Nanobody variants against a Bacillaceae Tubby C-terminal domain-containing protein

The starting design is a nanobody whose three binding loops sit against strands and adjoining loops of a Tubby C-terminal domain-containing protein from Bacillaceae. All structures and binding effects described here come from computation, not measurement.

Target sequence: MSFDFFYDVPTRITSNVEIDILNKDRKVEYQIQKYHRNIWQKLLALHFTTWFINVSLKDMNETKLEVAEDIGVAKRKWKLNGLSELQGVILTDTSKFKMSEKKLEFSYQGKQYLISKQTSSKQTSFYEGTDLIVVMEENSKTPPRTNYITLEKESCLPIPTILTMLHLFEIGV

Starting binder sequence: QLQLVESGGGLVQAGGSMRLSCAASRNINNYVVGWHRQAPGKQRELVAKIIHRFIGYADSVKGRFTISRDNTKNTVYLQMNSLKVEDTAVYYCAAKLIPLDEEYWGQGTQVTVSS

Computed backbone of the complex, before any changes:
């Protein structure tokens, strides 16, 4: 099986534990983590467990390369606030029927992007316009599982940004 | 508009083989292309799907059927081996472009497996 990155999803996917993302040579290249921005988010998340999901990704030098911060009010939205050129881009949960399909959408440099997963599927698909650029495949529907990430086509999106958005989609959408 | 034309169906004895073709009127590389089948009195079910190198099969056909594509001909194939009477159905080709929520269907081709 050909893939570019993989990571193991713990049984408690909503935990704040750092997760290692390994490359195809099985070397840890990034670490990704869910976090709460402040104590008020943390306290509210005890009651509303799907609220205030923020994700950060760092390299092995502890540099935060990408950050997705929860800014949702009426609709679930996240803002990218890392080191990438996508700083300020808004990711929107556009799922209509979460029992059948999950969707996360954003626009960047005049292009439309979609991360999509059929609930019954083991595949998450990442589109740039109509082009499939990334696929994430889970090896099991239930944790513990491994997610395998394949870069299908070159994109203007940086790899740290792609990985951050895929994990955000996994735990927050 | 995307047009899909199925061909290759017909009558075959149990244990035999048959290949179905789905010819598309334009490039389908970014479409999820699938074969579905509907037996009399049953609901239509997904048999196999393909997008790029990613392939999925229904459990009932795994190991017997192979989906493939020829990008130069905009054609997707379903190779059906070790056919059973239970495989008798109308087989439909479908293509879905997920980002635009576009779905297209062929007219179907009858496959009949005799004992």
């Amino acid at each position: 099986m050909s893939f570019d990155f993989f990571y193991d999803v713990p049984t408690r996917i909503t935990s704040n534990v750092e997760i290692d993302i390994l490359n195809k040579d099985r070397k840890v290249e990034y670490q990704i983590q869910k976090y709460h921005r402040n104590i008020w988010q943390k306290l509210l998340a005890l009651h509303f467990t799907t609220w205030f999901i923020n994700v950060s990704l760092k390299d092995m030098n502890e540099t935060k390369l990408e950050v997705a911060e929860d800014i949702g009010v009426a609709k679930r939205k996240w803002k990218l606030n890392g080191l990438s050129e996508l700083q300020g881009v808004i990711l929107t949960d556009t799922s209509k029927f979460k029992m059948s399909e999950k969707k996360l959408e954003f626009s960047y440099q005049g292009k439309q992007y979609l991360i999509s997963k059929q609930t019954s599927s083991k595949q998450t698909s990442f589109y740039e316009g109509t082009d499939l650029i990334v696929v994430m495949e889970e090896n099991s529907k239930t944790p513990p599982r491994t997610n395998y990430i394949t870069l299908e086509k070159e994109s203007c999106l940086p790899i740290p940004t792609i990985l951050t958005m895929l994990h955000l989609f996994e735990i927050g959408v | 508009q995307l047009q899909l034309v199925e061909s290759g169906g017909g009558l075959v004895q149990a244990g035999g083989s048959m290949r179905l073709s789905c010819a598309a009127s334009r490039n389908i590389n970014n479409y999820v292309v699938g074969w579905h089948r509907q037996a009399p009195g049953k609901q239509r079910e997904l048999v196999a799907k393909i997008i790029h190198r990613f392939i999925g099969y229904a459990d009932s056909v795994k190991g017997r059927f192979t989906i493939s594509r020829d990008n130069t001909k905009n054609t997707v194939y379903l190779q059906m081996n070790s056919l059973k009477v239970e495989d008798t159905a109308v087989y439909y080709c479908a293509a879905k472009l997920i980002p635009l929520d576009e779905e297209y269907w062929g007219q179907g081709t009858q496959v009949t497996v005799s004992s």

Numbering is sequential along each chain and follows no antibody scheme. In the binder's CDR1, Asn30 hydrogen-bonds to target Thr130 and Asp131. CDR2 residues Ile51 to Phe54 lie against target Leu132, Val135, Glu137, Thr150 and Glu152. CDR3 residues Leu97 to Leu100 form a nonpolar patch around target Tyr127 and Thr130. This design is the first running best.

Variant 1. Pro99Asp replaces a CDR3 proline that rests against target Leu114, Tyr127, Gly129 and Thr130. The variant ranks worse and is set aside. It has no reliably predicted pose, but a carboxylate probably suits this largely nonpolar patch poorly, and losing the proline may loosen the loop.

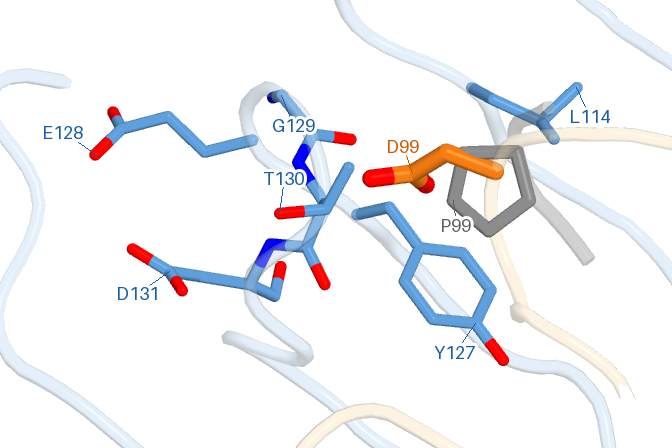
Pro99Asp laid onto the earlier design's pose, with the old side chain gray, the new one orange, and target residues including Leu114, Tyr127 and Thr130 blue. Dashes in these pictures mark polar contacts in a single prediction; only those that persist from model to model count as bonds in the text.

Variant 2. Phe54Val changes a CDR2 residue whose ring lies against target Val135, Glu137 and Glu152. The modelled interaction gets weaker, so Phe54 stays. The binder's placement becomes uncertain; valine may be too short to cover the surface under the ring.

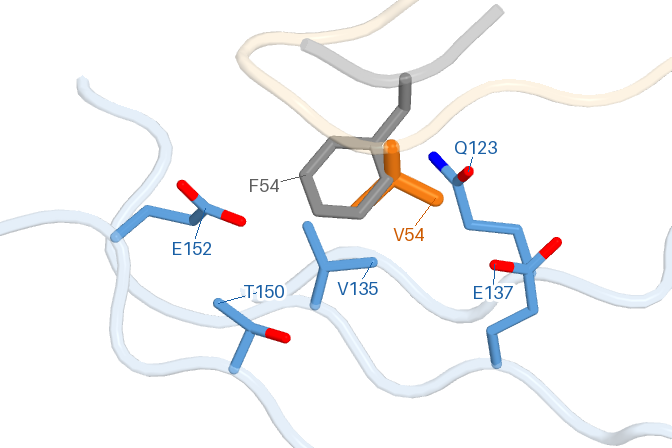
Phe54Val with target Val135, Glu137 and Glu152.

Variant 3. Phe54Arg puts a positive charge in place of the same ring, beside target Val135 and the two glutamates. The ranking is essentially unchanged, and Phe54 is retained. Arginine keeps the Val135 contact, forms salt bridges with Glu137 and Glu152, and hydrogen-bonds to target Thr150. These gains may only offset the lost aromatic packing and the cost of taking charged groups out of water.

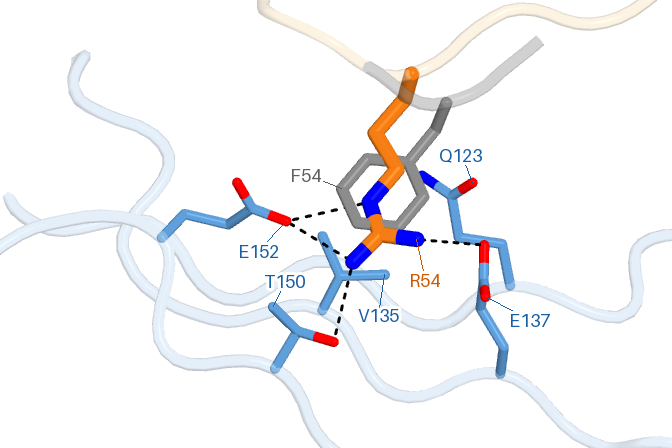
Phe54Arg with target Val135, Glu137, Thr150 and Glu152.

Variant 4. Asn30Ser and Arg53Lys are made together. Binder Asn30 hydrogen-bonds to target Asp131 and the Thr130 backbone, while binder Arg53 bonds to target Thr150 and the Ser2 backbone and forms a salt bridge with Glu152. The pair is expected to reduce affinity and is dropped. No dependable pose emerges. Shorter side chains might lose polar contacts, but the effect cannot be assigned to either change.

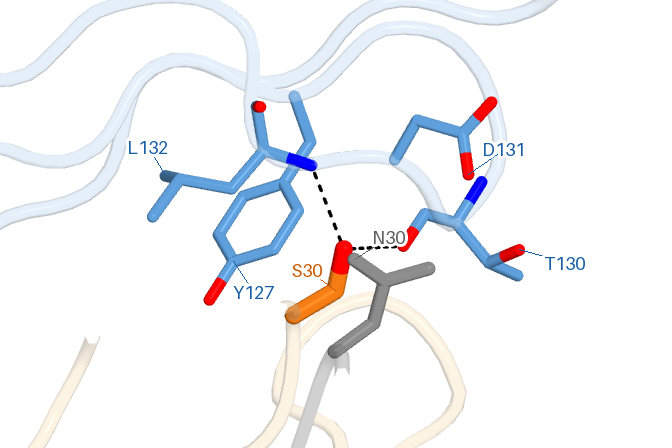
Asn30Ser with target Tyr127, Thr130, Asp131 and Leu132.

Variant 5. His52Ala and Arg53Lys alter neighbouring CDR2 residues. The histidine touches target Leu132 and hydrogen-bonds to Glu152, and the arginine engages target Ser2, Thr150 and Glu152. This variant ranks far better and becomes the running best. Ala52 now sits against target Glu152, while Lys53 bonds to target Ser2 and touches Thr150, without the salt bridge. Binder Asn30 gains hydrogen bonds to target Tyr127 and Leu132, although binder Phe54 and Pro99 lose some packing. A smaller residue at 52 may let the loops settle differently, but neither change is tested alone.

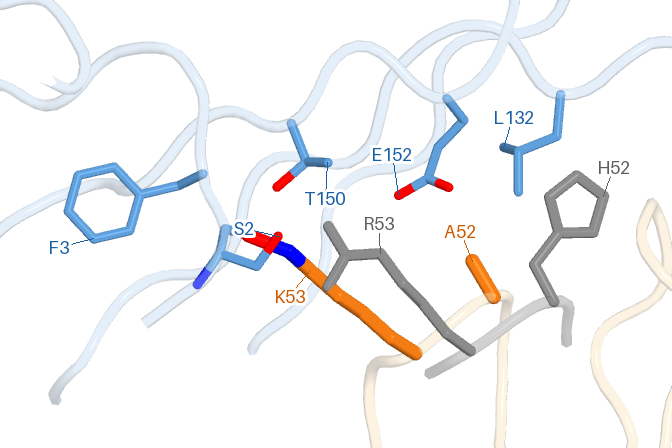
His52Ala and Arg53Lys with target Ser2, Leu132, Thr150 and Glu152.

Variant 6. Asn30Ser, now on its own, replaces a residue that hydrogen-bonds to target Tyr127, Thr130, Asp131 and Leu132. Predicted affinity holds about level, and Asn30 stays. Serine loses the bond to Asp131 but still touches it and keeps the other bonds. A small polar side chain that reaches the target backbone appears sufficient here.

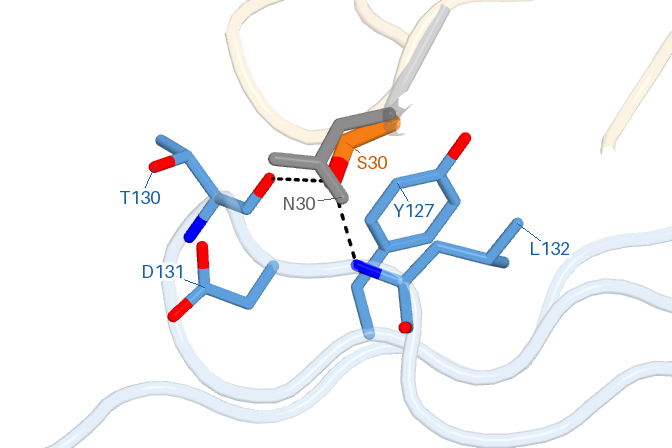
Asn30Ser beside target Tyr127 and Thr130 to Leu132.

Variant 7. Leu97Val shortens a CDR3 side chain that leans on target Thr130. The modelled interaction gets much weaker, and the change is discarded. The binder cannot be placed with confidence. Valine branches at its beta carbon, next to the backbone, so it may fall short of Thr130 or distort the loop.

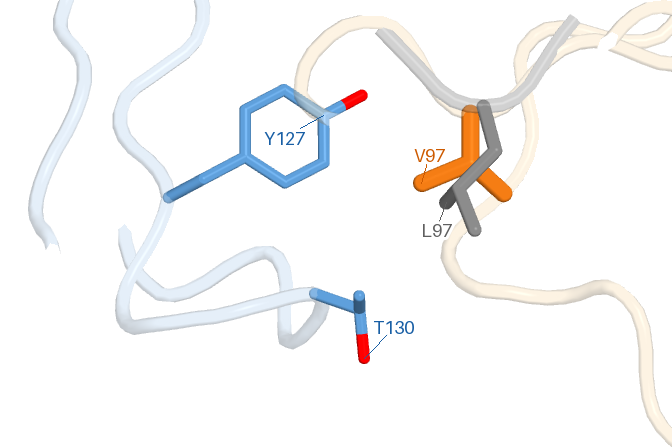
Leu97Val with target Tyr127 and Thr130.

Variant 8. Phe54Asn substitutes a small amide for the ring, which in the running best covers target Gln123, Val135, Glu137 and Thr150. It is expected to reduce affinity sharply and is not kept. Asparagine reaches only Gln123 and Val135, and binder Lys53 loses a hydrogen bond to target Ser2. The site seems to need more nonpolar surface, which even arginine supplies through its long stem.

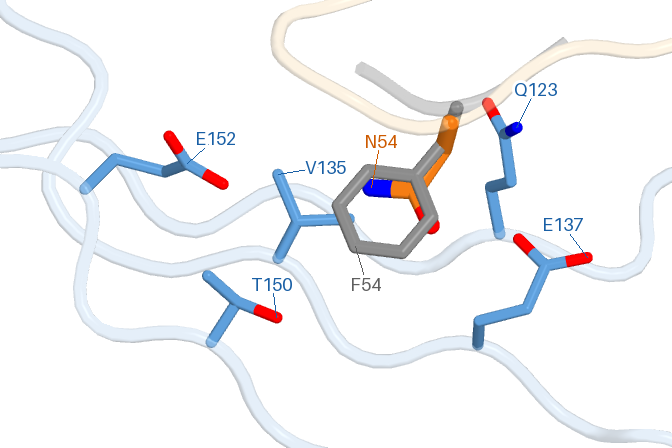
Phe54Asn with target Gln123, Val135, Glu137 and Thr150.

Variant 9. Phe54Leu exchanges that ring, with the same contacts, for an aliphatic side chain. The variant ranks about the same, leaving the running best in place. Leucine touches target Gln123, Val135 and Glu137 but not Thr150. The backbone of binder Ile55 gains a hydrogen bond to target Gln123, while binder Lys49 loses its bond to target Ser121. Aromaticity therefore appears dispensable.

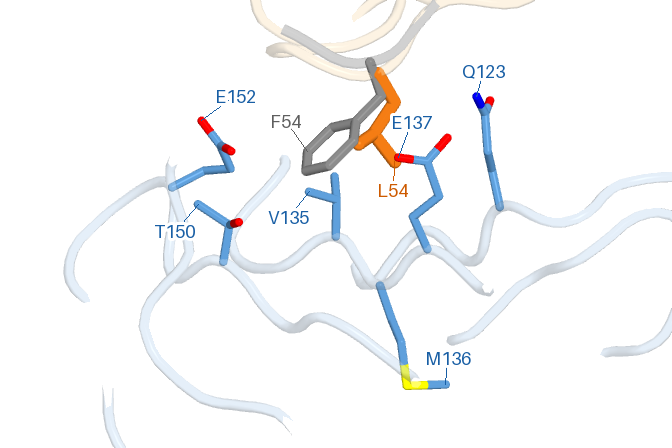
Phe54Leu with target Gln123, Val135, Glu137 and Thr150.

Variant 10. Val32Leu enlarges a CDR1 residue that only grazes target Tyr127. The modelled interaction is about as strong as before, and Val32 remains. Leucine makes no consistent target contact, and binder Asn30 loses its packing against target Asp131 and its bond to Leu132. Position 32 seems peripheral, though the contacts do not explain why those losses are tolerated.

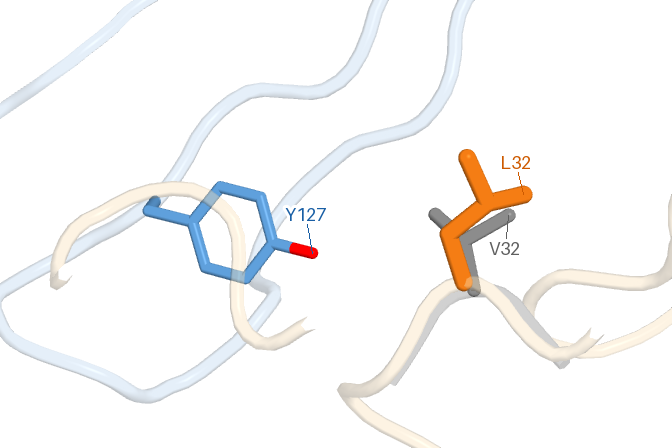
Val32Leu with target Tyr127.

Variant 11. Asn30Gly removes the side chain that bonds to target Asp131 and the backbone of Thr130 and Leu132. It ranks worse and is not carried forward. Only the bond from the binder's backbone to target Tyr127 survives, which suggests that the side-chain contacts shared by asparagine and serine matter.

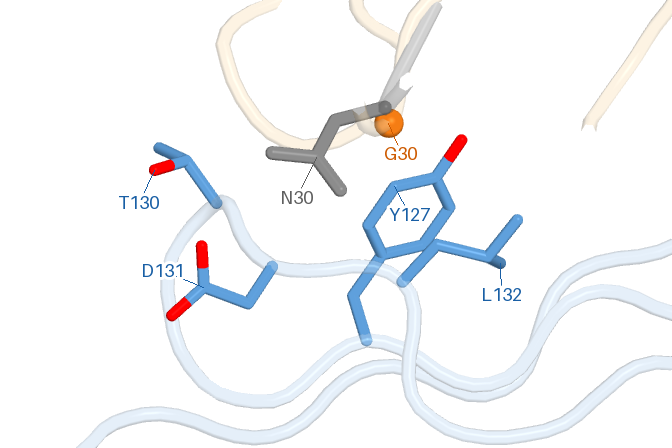
Asn30Gly with target Tyr127, Thr130, Asp131 and Leu132.

Variant 12. Phe54Ile places an isomer of leucine where the ring meets target Gln123, Val135, Glu137 and Thr150. The change is expected to reduce affinity, so Phe54 again stays. Isoleucine touches the same target residues as leucine, and the contacts alone do not explain the gap between them. Since valine also ranks worse, beta branching may fit poorly here.

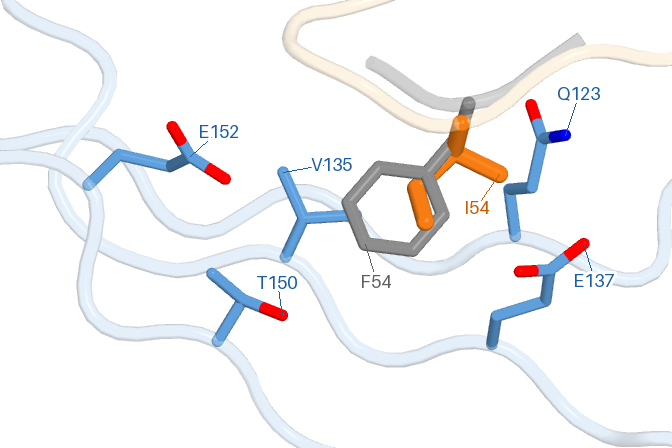
Phe54Ile with target Gln123, Val135, Glu137 and Thr150.

Variant 13. Asn30Val puts a nonpolar side chain in place of the amide that bonds to target Thr130, Asp131 and Leu132. The variant ranks far worse and is dropped. Its pose is unresolved. Like glycine, valine offers no side-chain hydrogen bonds, and its branched shape may also crowd the target backbone.

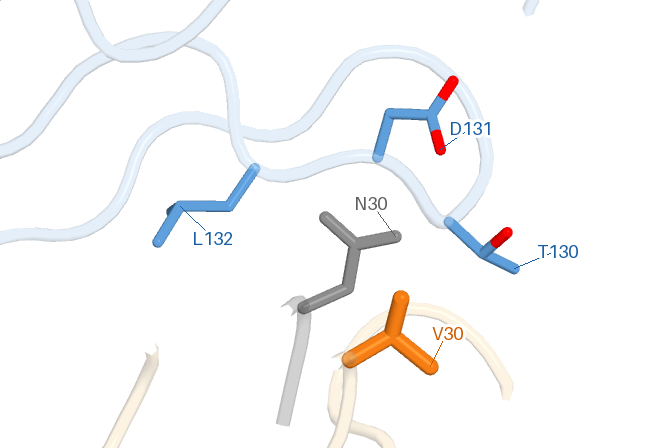
Asn30Val with target Thr130, Asp131 and Leu132.

Variant 14. Leu100His changes another CDR3 leucine in contact with target Thr130. The modelled interaction weakens greatly, and Leu100 is retained. No trustworthy pose is available, but the flat, more polar imidazole is plausibly a poor substitute for leucine's nonpolar packing.

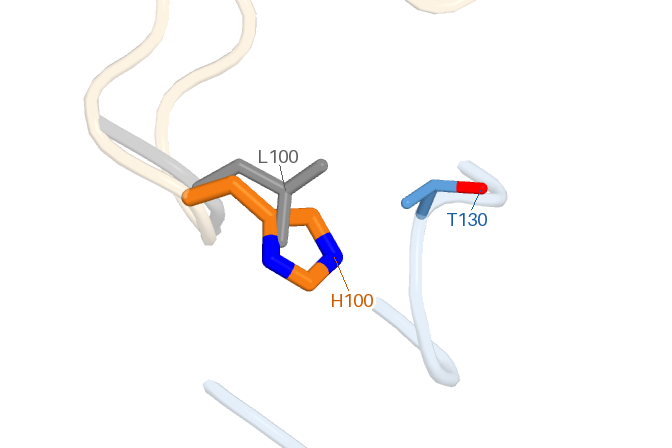
Leu100His with target Thr130.

Variant 15. Ile55Pro alters a CDR2 residue that lightly brushes target Gln123. It is expected to enhance affinity greatly and is carried into the running best. The Pro55 backbone hydrogen-bonds to Gln123, which also gains a bond from binder Lys49 and packing from binder Ile51. Binder Pro99 loses contact with target Leu114. Proline restricts backbone rotation, so it may hold CDR2 in a shape that suits this target strand.

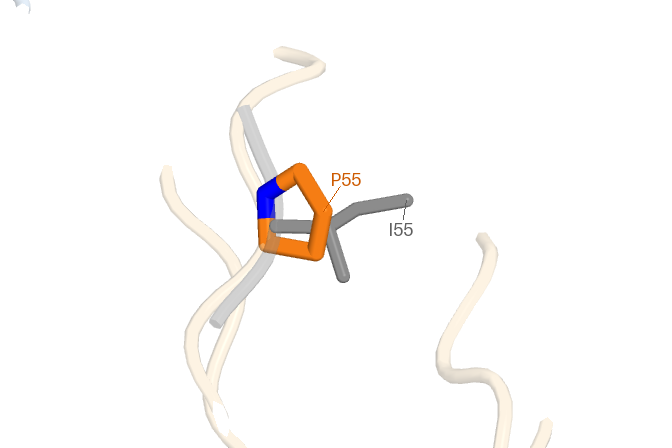
Ile55Pro, with no target residue near enough to be drawn.

Variant 16. Asn30Asp and Leu100Arg add charges to CDR1 and CDR3. The asparagine at this stage bonds to target Tyr127, Thr130, Asp131, Leu132 and Lys153, and the leucine rests on Thr130. Together the changes rank far worse, and neither is kept. The model gives no clear placement. Aspartate could be repelled by target Asp131 and cannot donate side-chain hydrogen bonds, while arginine could disrupt the nonpolar patch, but their effects cannot be separated.

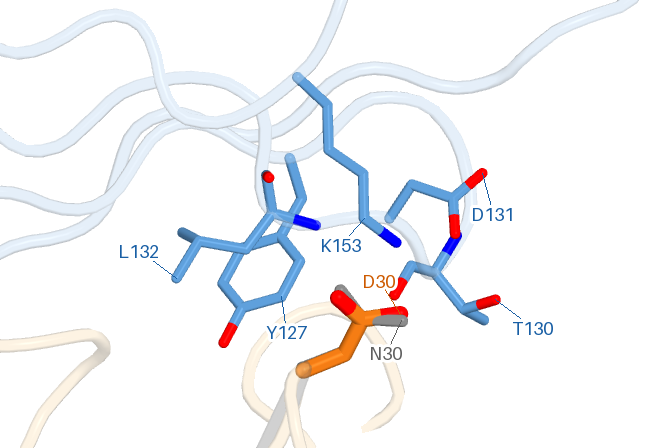
Asn30Asp laid onto the earlier design's pose, with target Tyr127, Thr130, Asp131, Leu132 and Lys153.

Variant 17. Gly56Glu adds a side chain at a CDR2 position with no persistent target contact. The modelled interaction gets stronger, and the change is kept. Glutamate hydrogen-bonds to target Ser121 and the Lys122 backbone and lies against Ser121 and Gln123. Binder Phe54 trades its packing on Gln123 for a backbone hydrogen bond, and binder Lys49 loses its bond to that residue. The gain probably comes from reaching the target loop through hydrogen bonds, as no salt bridge appears.

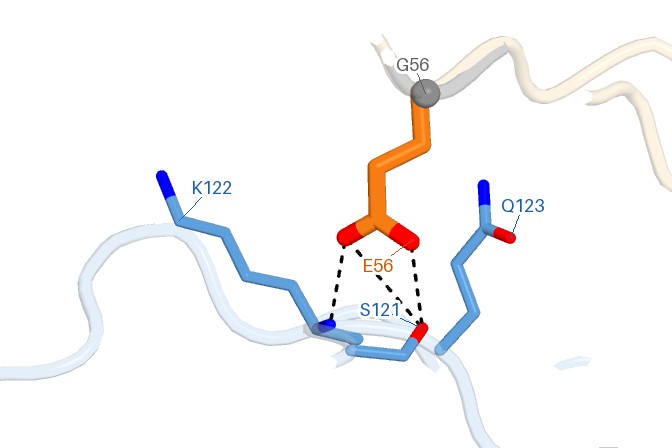
Gly56Glu with target Ser121, Lys122 and Gln123.

The best design overall is variant 17, which carries His52Ala, Arg53Lys, Ile55Pro and Gly56Glu. It ranks far better than the start, and its interface is predicted with confidence.

Final binder sequence: QLQLVESGGGLVQAGGSMRLSCAASRNINNYVVGWHRQAPGKQRELVAKIIAKFPEYADSVKGRFTISRDNTKNTVYLQMNSLKVEDTAVYYCAAKLIPLDEEYWGQGTQVTVSS

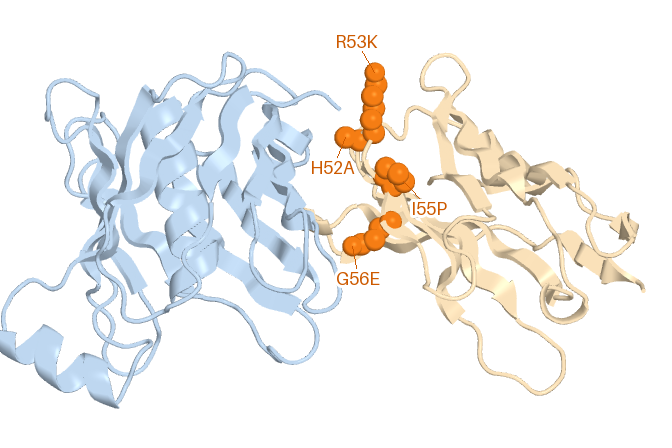
The whole final complex, with the target pale blue, the binder pale orange, and side chains that differ from the start as orange spheres.

The predictions favor a binder that holds the target's Tyr127 to Leu132 segment with both polar and nonpolar contacts. Binder position 30 calls for a small, neutral hydrogen-bonding side chain, asparagine or serine, in preference to glycine or valine. In CDR3, Leu97, Ile98, Pro99 and Leu100 supply the packing around target Tyr127 and Thr130. The shorter, polar and charged replacements tried in that loop all appear in variants that rank worse.

In CDR2, the predictions favor a sizeable side chain at 54 over target Val135 and Glu137. Phenylalanine, leucine or arginine serves, whereas asparagine and beta-branched valine and isoleucine are best avoided. They also favor alanine at 52 paired with lysine at 53, although that lysine keeps no steady contact in the final model. Proline at 55 beside target Gln123 and glutamate at 56, reaching target Ser121 and Lys122, complete the preferred interface.